# A nanobody against a magnesium transporter, one replacement at a time

The target is a magnesium transporter from Verrucomicrobiales, a protein of the kind that moves magnesium ions across membranes; the chain shown may be only one of its domains.

Target sequence: MPSLEAPSDKPYPFVYFITIKNNSNQKVKIFGRKWILTSKDGQKLVVEGEGVVGQFPEILAGEEFNYNSYHVISCDSQVGGAFFGETNNGIPIYTKIPSFELTIPKWA

The binder is a nanobody of 116 residues, and it reaches the target through its three variable loops, CDR1, CDR2 and CDR3.

Starting binder sequence: EVQLVESGGGLVQAGGSLGLSCSASGLIDEILEVGWYRQAPGKQREFVARIWTGGITNYADTVKGRFTISRDNAKNTVYLQMNSLKPEDTAVYYCSSLTIDDRTYWGQGTLVTVSS

Backbone model:
């Protein structure tokens, strides 16, 4: 571990804002999500479960669901994920979250 | 990449039960869902059941109430418990997995034969 600021053993929360847009012609219900946070040293943190922020959003055709949440990390991480659910007719769906990077500020 | 290995197939009499297992290895953290499909001779492969990473399950109408899909995360294994089996359930059963990278992986299949 470098002797510089922001050691890897300190928890650091990152807040993120998500928009889930329904581009289909049917109402969809979101059942859950999976997040994969990969640290620079290759360790993975998998965050998964039912629902989104304690809800099972039902999103009308052409509409969207917005929320914010956070992950606590101890070192710089690459983030990916997906949401999954189904249409009114029970057809399964999923949508991939574009990959992005979380960098812990060195002076924080 | 994900590797899937099915086991548990065999011969069973109508009305009986059989449990299938699907062991996953490789990049298992990237799995979004694990499913079972089956293909009877002369027919197209059909969906049987799936379990999403969060635990939500879906079943084909033809197996609802008779089949149960479940997961043991510690063993990276998905199970298909098949009860009240009928001759129409005879097929090669395939395990499948959808990963976060939008790729689908398949096992080699395991034969289930239900005799009348």
């Amino acid at each position: 571990m470098p002797s510089l600021e922001a050691p890897s053993d300190k928890p650091y929360p990152f807040v993120y804002f998500i928009t889930i847009k329904n581009n289909s012609n049917q109402k969809v219900k979101i059942f859950g999500r999976k997040w994969i946070l990969t640290s620079k040293d290759g360790q993975k943190l998998v965050v998964e479960g039912e629902g989104v922020v304690g809800q099972f959003p039902e999103i009308l055709a052409g509409e969207e669901f917005n929320y914010n949440s956070y992950h606590v990390i101890s070192c710089d991480s690459q983030v990916g994920g997906a949401f999954f659910g189904e249409t009114n007719n029970g057809i399964p769906i999923y949508t991939k979250i574009p990959s992005f990077e979380l960098t812990i500020p060195k002076w924080a | 990449e994900v590797q899937l290995v099915e086991s548990g197939g065999g011969l069973v009499q109508a009305g009986g039960s059989l449990g299938l297992s699907c062991s996953a290895s490789g990049l298992i953290d990237e799995i979004l869902e694990v499913g079972w499909y089956r293909q009877a001779p002369g027919k197209q492969r059909e969906f049987v059941a799936r379990i999403w990473t969060g635990g939500i399950t879906n079943y084909a109408d033809t197996v609802k109430g008779r089949f149960t899909i479940s997961r043991d995360n510690a063993k990276n294994t998905v199970y298909l418990q098949m009860n009240s089996l009928k001759p129409e359930d005879t097929a090669v059963y395939y395990c499948s997995s959808l990963t976060i990278d939008d790729r689908t992986y398949w096992g080699q299949g395991t034969l289930v034969t239900v005799s009348s």

Residues are numbered sequentially along each chain. Every structure and every outcome here is a structure prediction model's opinion of the interface, not a laboratory measurement.

The site lies mostly on the target's strands, with F56 in a loop. It mixes greasy and aromatic surface (F31, I36, F84, P92, Y94) with acids (E48, E50, E86) and bases (K34, K96). A binder can therefore use both nonpolar packing and charge pairing. Each variant below is compared with the template, meaning the best design so far.

## I31F/L98I

Two replacements come together here. In CDR1, I31 makes a backbone hydrogen bond to the target's K34. In CDR3, L98 packs against the target's Y94. For this binder, I31F/L98I is predicted to be binding-neutral, and the template stays as it is. F31 keeps the backbone hydrogen bond and I98 still packs on Y94. Both swaps exchange one nonpolar side chain for another, which may be why little changes.

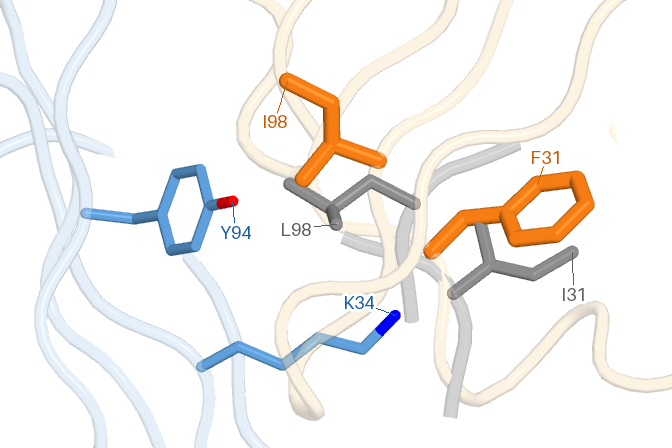
Close-up of I31F/L98I, with the old side chains in gray, the new ones in orange and the target's K34 and Y94 in blue. The close-ups each come from a single predicted structure, whose polar contacts are dashed; some don't hold up in repeat predictions, and the text doesn't count them.

## N58R/I100L

In CDR2, N58 sits near the target's E86 with hardly any contact. In CDR3, I100 packs on the target's I36, G81 and A82. N58R/I100L is predicted to render the binder plainly stickier toward the target, and both replacements enter the template. R58 now packs on F31 and E86 and forms a salt bridge with E86, while L100 keeps the packing that I100 had. The new charge pair is the likelier source of the gain, but the two replacements are never tested apart.

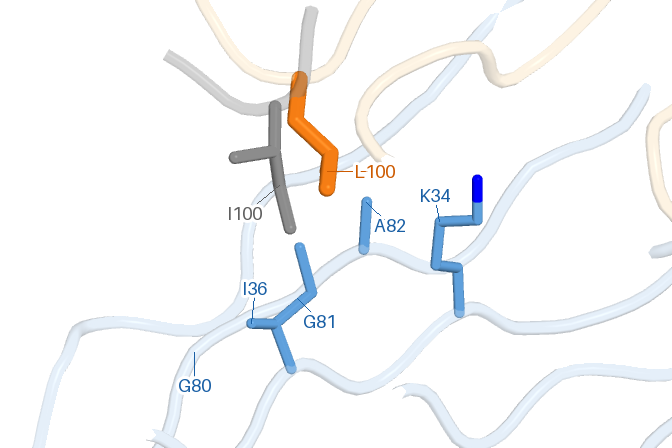
Close-up of I100L near the target's K34, I36, G80, G81 and A82.

## R50H

R50 is in CDR2. In the template it forms a salt bridge with the target's E86, hydrogen-bonds to the backbone of G90 and packs on P92. With R50H in place, the binder appears to underperform the template in the model's view, so arginine stays. H50 makes only slight contact with P92, and the neighbouring W52 and R58 lose packing too. Histidine is shorter and usually carries little positive charge, so it probably cannot replace arginine opposite E86.

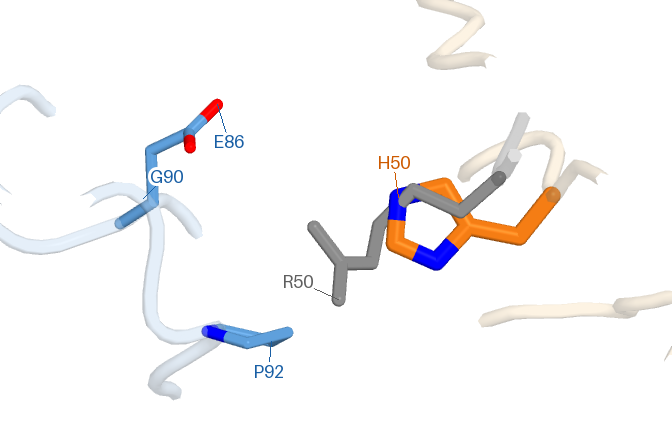
Close-up of R50H, with the target's E86, G90 and P92.

## W52L/T53F

Both positions are in CDR2. W52 packs on the target's F31, F84, G85, E86 and P92 and hydrogen-bonds to E86. T53 hydrogen-bonds to E48 and packs on F84. W52L/T53F appears strongly detrimental to predicted binding, and the template is kept. The model no longer places this binder with confidence, so there are no new contacts to read. Leucine lacks tryptophan's broad aromatic surface and its polar group, and phenylalanine cannot hydrogen-bond through its side chain as threonine does. Either loss could contribute.

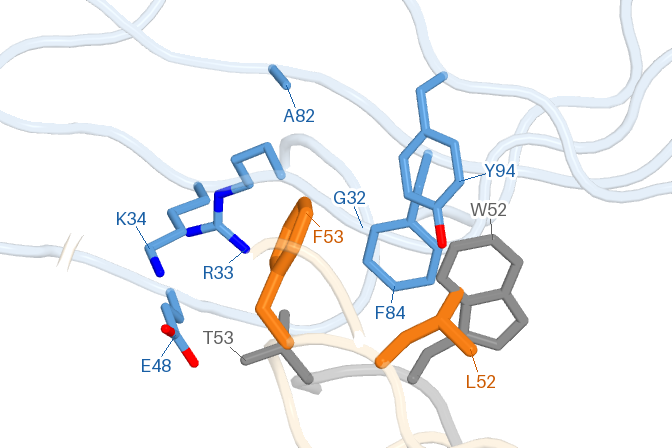
Close-up of W52L/T53F, with the target's G32, R33, K34, E48, A82, F84 and Y94.

## R50T/W52L

The tryptophan replacement returns, now beside a different partner. R50 brings its salt bridge to E86, its hydrogen bond to the G90 backbone and its packing on P92; W52 brings the wide set of contacts just described. In the R50T/W52L variant, the binder's hold on the target is predicted to be much weaker, and neither replacement is carried forward. Again no trustworthy placement remains. Threonine has no charge to offer E86, and leucine again gives up the large ring system. The pair cannot say which loss matters more.

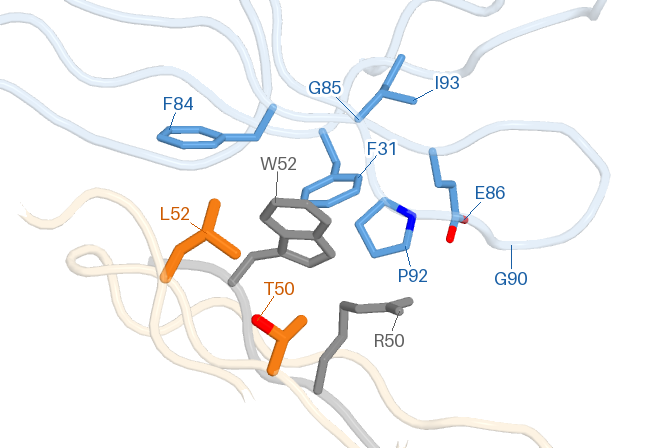
Close-up of R50T/W52L, with the target's F31, F84, G85, E86, G90, P92 and I93.

## D102E

D102, in CDR3, hydrogen-bonds to the target's Y94 and forms a salt bridge with K96. For this binder, D102E is predicted to be binding-neutral, and the template keeps its aspartate. E102 packs on Y94 and bonds to it through its backbone, but the K96 salt bridge is gone, as is R58's packing on F31. The acid is preserved while the bridge is not, which suggests that this particular bridge contributes little.

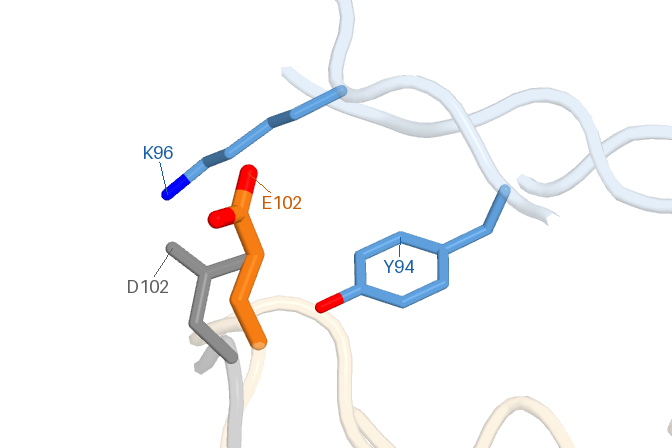
Close-up of D102E, with the target's Y94 and K96.

## D29S

In CDR1, D29 makes a backbone hydrogen bond to the target's K34 and packs on V46. D29S is predicted to leave the binder no more or less sticky toward the target, and the template is unchanged. S29 loses the V46 packing but keeps the backbone bond. Since the backbone makes that bond, the side chain is probably of minor importance.

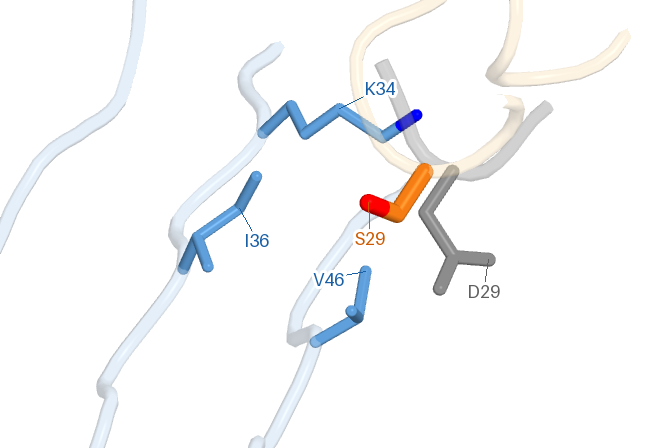
Close-up of D29S, with the target's K34, I36 and V46.

## T53L/I56V

Back in CDR2, T53 hydrogen-bonds to the target's E48 and packs on F84, while I56 packs on F31, E50 and F56. With T53L/I56V in place, the binder is expected to underperform the template, and neither replacement is kept. L53 packs on K34, E48 and F84 but has no hydrogen bond to E48. V56 touches only F31, and R58 loses its packing on F31. The smaller valine and the nonpolar leucine each give something up, and their shares cannot be separated.

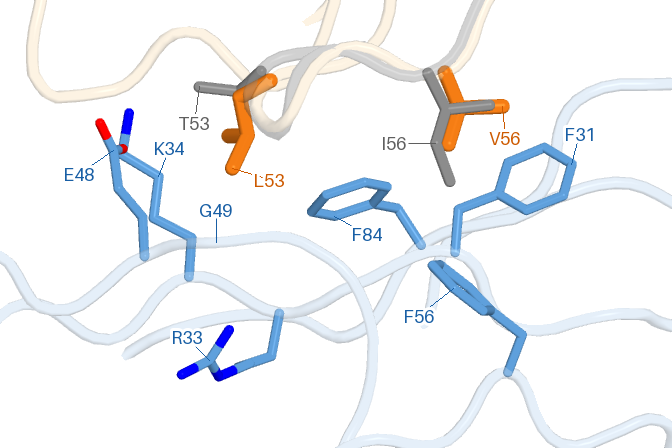
Close-up of T53L/I56V, with the target's F31, R33, K34, E48, G49, F56 and F84.

## D29P/G55R

D29 returns with its backbone bond to K34 and its packing on V46. G55, in CDR2, lies close to the target's E50 with minimal contact. D29P/G55R appears inconsequential for predicted binding, and the template stands. P29 keeps the backbone bond, as S29 did. R55 gains no real contact with E50, so its added charge seems to go unused. The binder's E30 does pick up a salt bridge with the target's K44, without visible benefit.

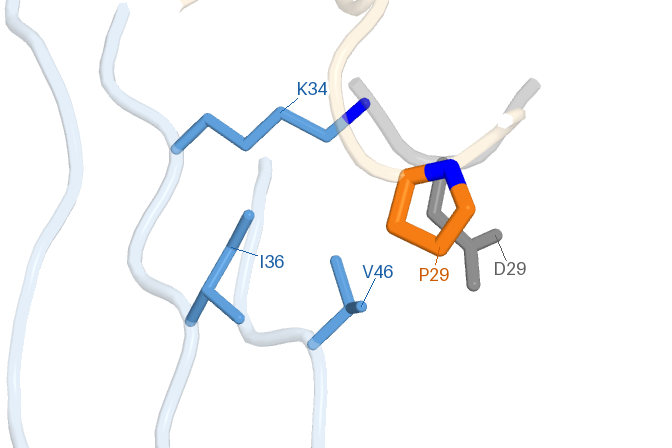
Close-up of D29P, with the target's K34, I36 and V46.

## R50F/G54M

R50 still has its salt bridge to E86, its bond to the G90 backbone and its packing on P92. G54, also in CDR2, only grazes the target's G49, E50 and F84. In the R50F/G54M variant, the binder's hold on the target is predicted to be weaker, and the template stays. F50 retains just the P92 packing. M54 packs on F31, G32, G49 and F84, yet that new surface does not rescue the pair. An uncharged residue facing E86 is a plausible cause.

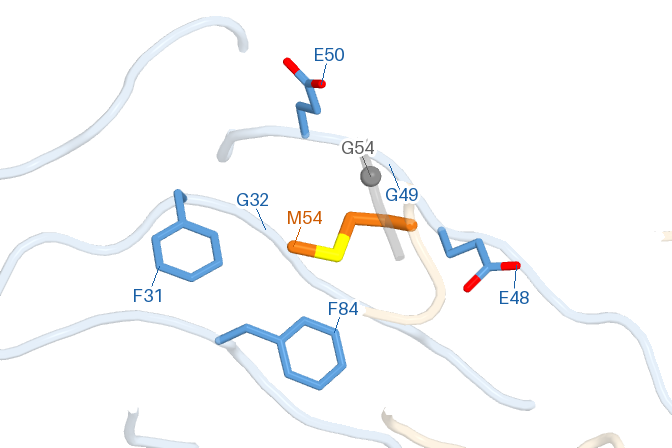
Close-up of G54M, with the target's F31, G32, E48, G49, E50 and F84.

## I28V/R58A

I28, in CDR1, has only marginal contact with the target's K34. R58 packs on F31 and E86 and holds a salt bridge with E86. I28V/R58A is predicted to hinder binding badly, and both are set aside. The model offers no confident placement. Alanine removes both the charge and the bulk of arginine, the likelier problem given how little I28 touches, though the pair does not prove it.

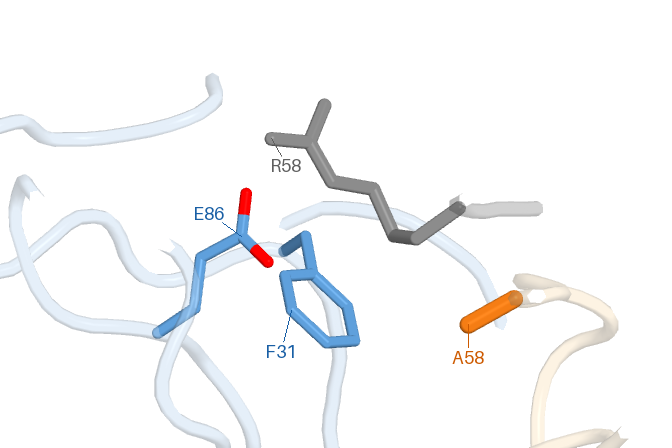
Close-up of R58A, with the target's F31 and E86.

## I56L

This replacement stands alone. I56 packs on the target's F31, E50 and F56. I56L is predicted to render the binder less sticky toward the target, and isoleucine remains. L56 keeps F31 and gains a backbone hydrogen bond to E50, but loses F56. V56 lost F56 as well, so that contact may matter; leucine's different branching is one possible reason it goes missing.

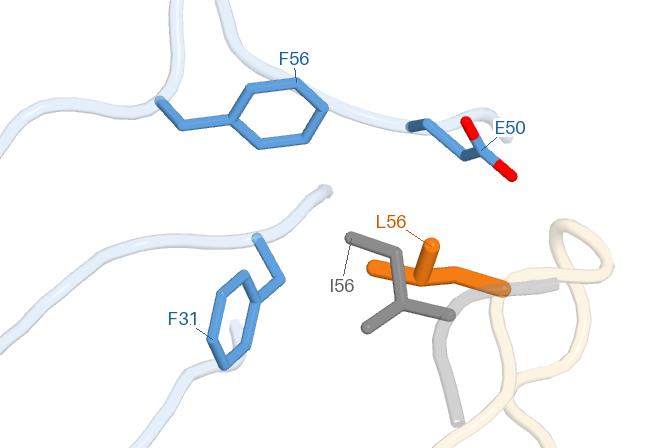
Close-up of I56L, with the target's F31, E50 and F56.

## R58Y

Here R58 is tested by itself, with its packing on F31 and E86 and its salt bridge to E86. With R58Y in place, the binder appears to underperform the template, by the model's reckoning, and arginine is retained. No reliable placement emerges. Tyrosine is large but uncharged, so size alone seems not to make up for a lost positive charge near E86.

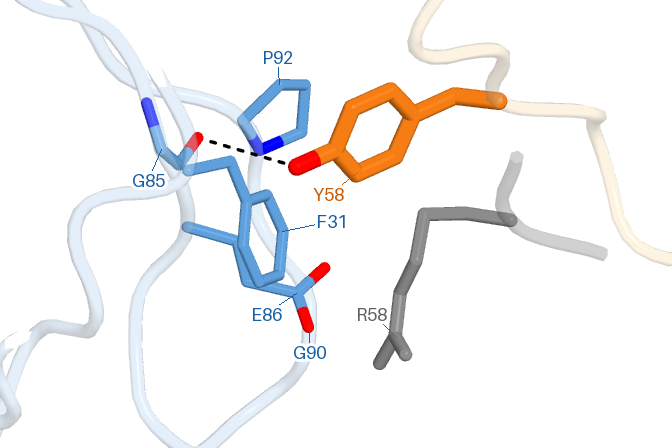
Close-up of R58Y, with the target's F31, G85, E86, G90 and P92.

## L98F

L98, in CDR3, packs on the target's Y94. L98F appears plainly beneficial to predicted binding, and F98 joins the template. F98 packs on Y94 too, now as one aromatic ring near another, which may suit this spot better. Around it, the binder's E33 gains a hydrogen bond to Y94 and packs on it, while D102 loses its own bond to Y94.

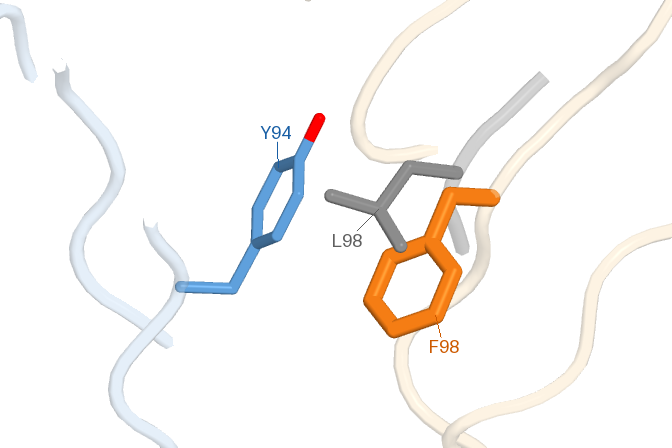
Close-up of L98F, with the target's Y94.

## E33D/G54V

E33, in CDR1, now hydrogen-bonds to the target's Y94 and packs on it. G54, in CDR2, still has only faint contact with G49, E50 and F84. In the E33D/G54V variant, the binder's hold on the target is predicted to be much stronger, and both replacements enter the template. D33 keeps E33's contacts, while V54 packs on G49, E50 and F84. R50 regains a salt bridge with E86. Valine's added nonpolar surface beside F84 is a reasonable explanation, but E33D is not excluded as a contributor.

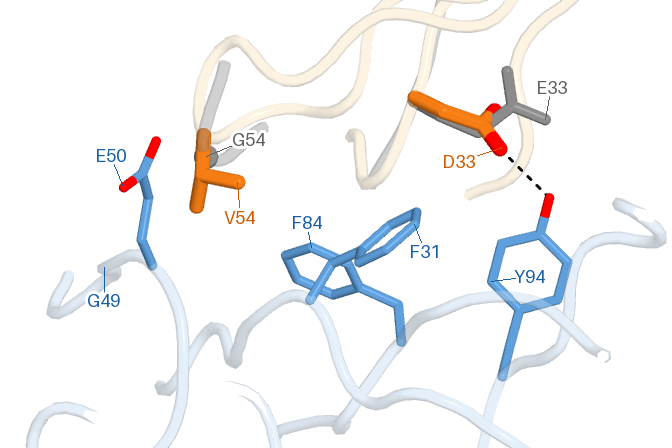
Close-up of E33D/G54V, with the target's F31, G49, E50, F84 and Y94.

## R50Y/F98L

R50 has its salt bridge to E86 and packs on P92; F98 packs on Y94. R50Y/F98L is predicted to hinder binding severely, and the template is kept. Y50 hydrogen-bonds to E86 and packs on P92, but offers no positive charge. L98 still packs on Y94, though D33 loses both its contacts there. The likely cost is lost charge, lost aromatic surface or both.

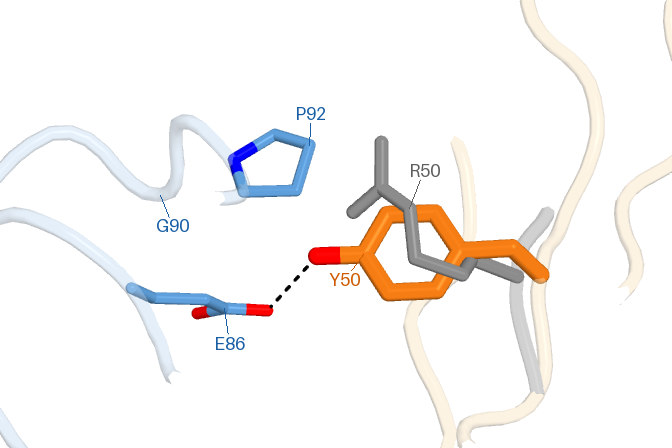
Close-up of R50Y, with the target's E86, G90 and P92.

## The final design

The best design overall is the E33D/G54V variant. It carries E33D, G54V, N58R, L98F and I100L relative to the start, and is predicted to bind far better than that starting binder.

Final binder sequence: EVQLVESGGGLVQAGGSLGLSCSASGLIDEILDVGWYRQAPGKQREFVARIWTVGITRYADTVKGRFTISRDNAKNTVYLQMNSLKPEDTAVYYCSSFTLDDRTYWGQGTLVTVSS

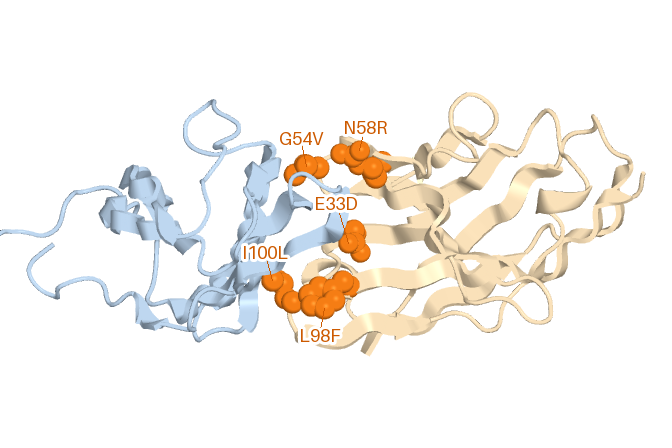
The whole final complex, with the target in pale blue, the binder in pale orange and the side chains that differ from the start as orange spheres.

## What this target wants from a binder

The predictions favor a CDR2 that does most of the work. Near the target's E86, they favor arginine at both 50 and 58. Histidine at 50 and tyrosine at 58 each fare worse alone, and the other uncharged choices fare worse in pairs. Position 52 appears to want tryptophan, though leucine was only tried alongside other replacements. Isoleucine suits 56, where it reaches F31 and F56; leucine alone does worse, as does valine in a pair. Threonine at 53 is best left in place, with the caution that its replacements were never isolated.

At 54, a small nonpolar side chain such as valine looks promising beside F84, although it arrived with E33D, and methionine failed to help in company with R50F. In CDR3, phenylalanine at 98 is favored against Y94, and leucine at 100 is compatible with a strong design without being proven better than isoleucine. Position 29 tolerates change, apparently because its backbone makes the lasting contact, and 102 accepts either acid.

What to avoid, then, is removing positive charge near E86, trimming the large aromatic at 52, or giving up the packing on F56.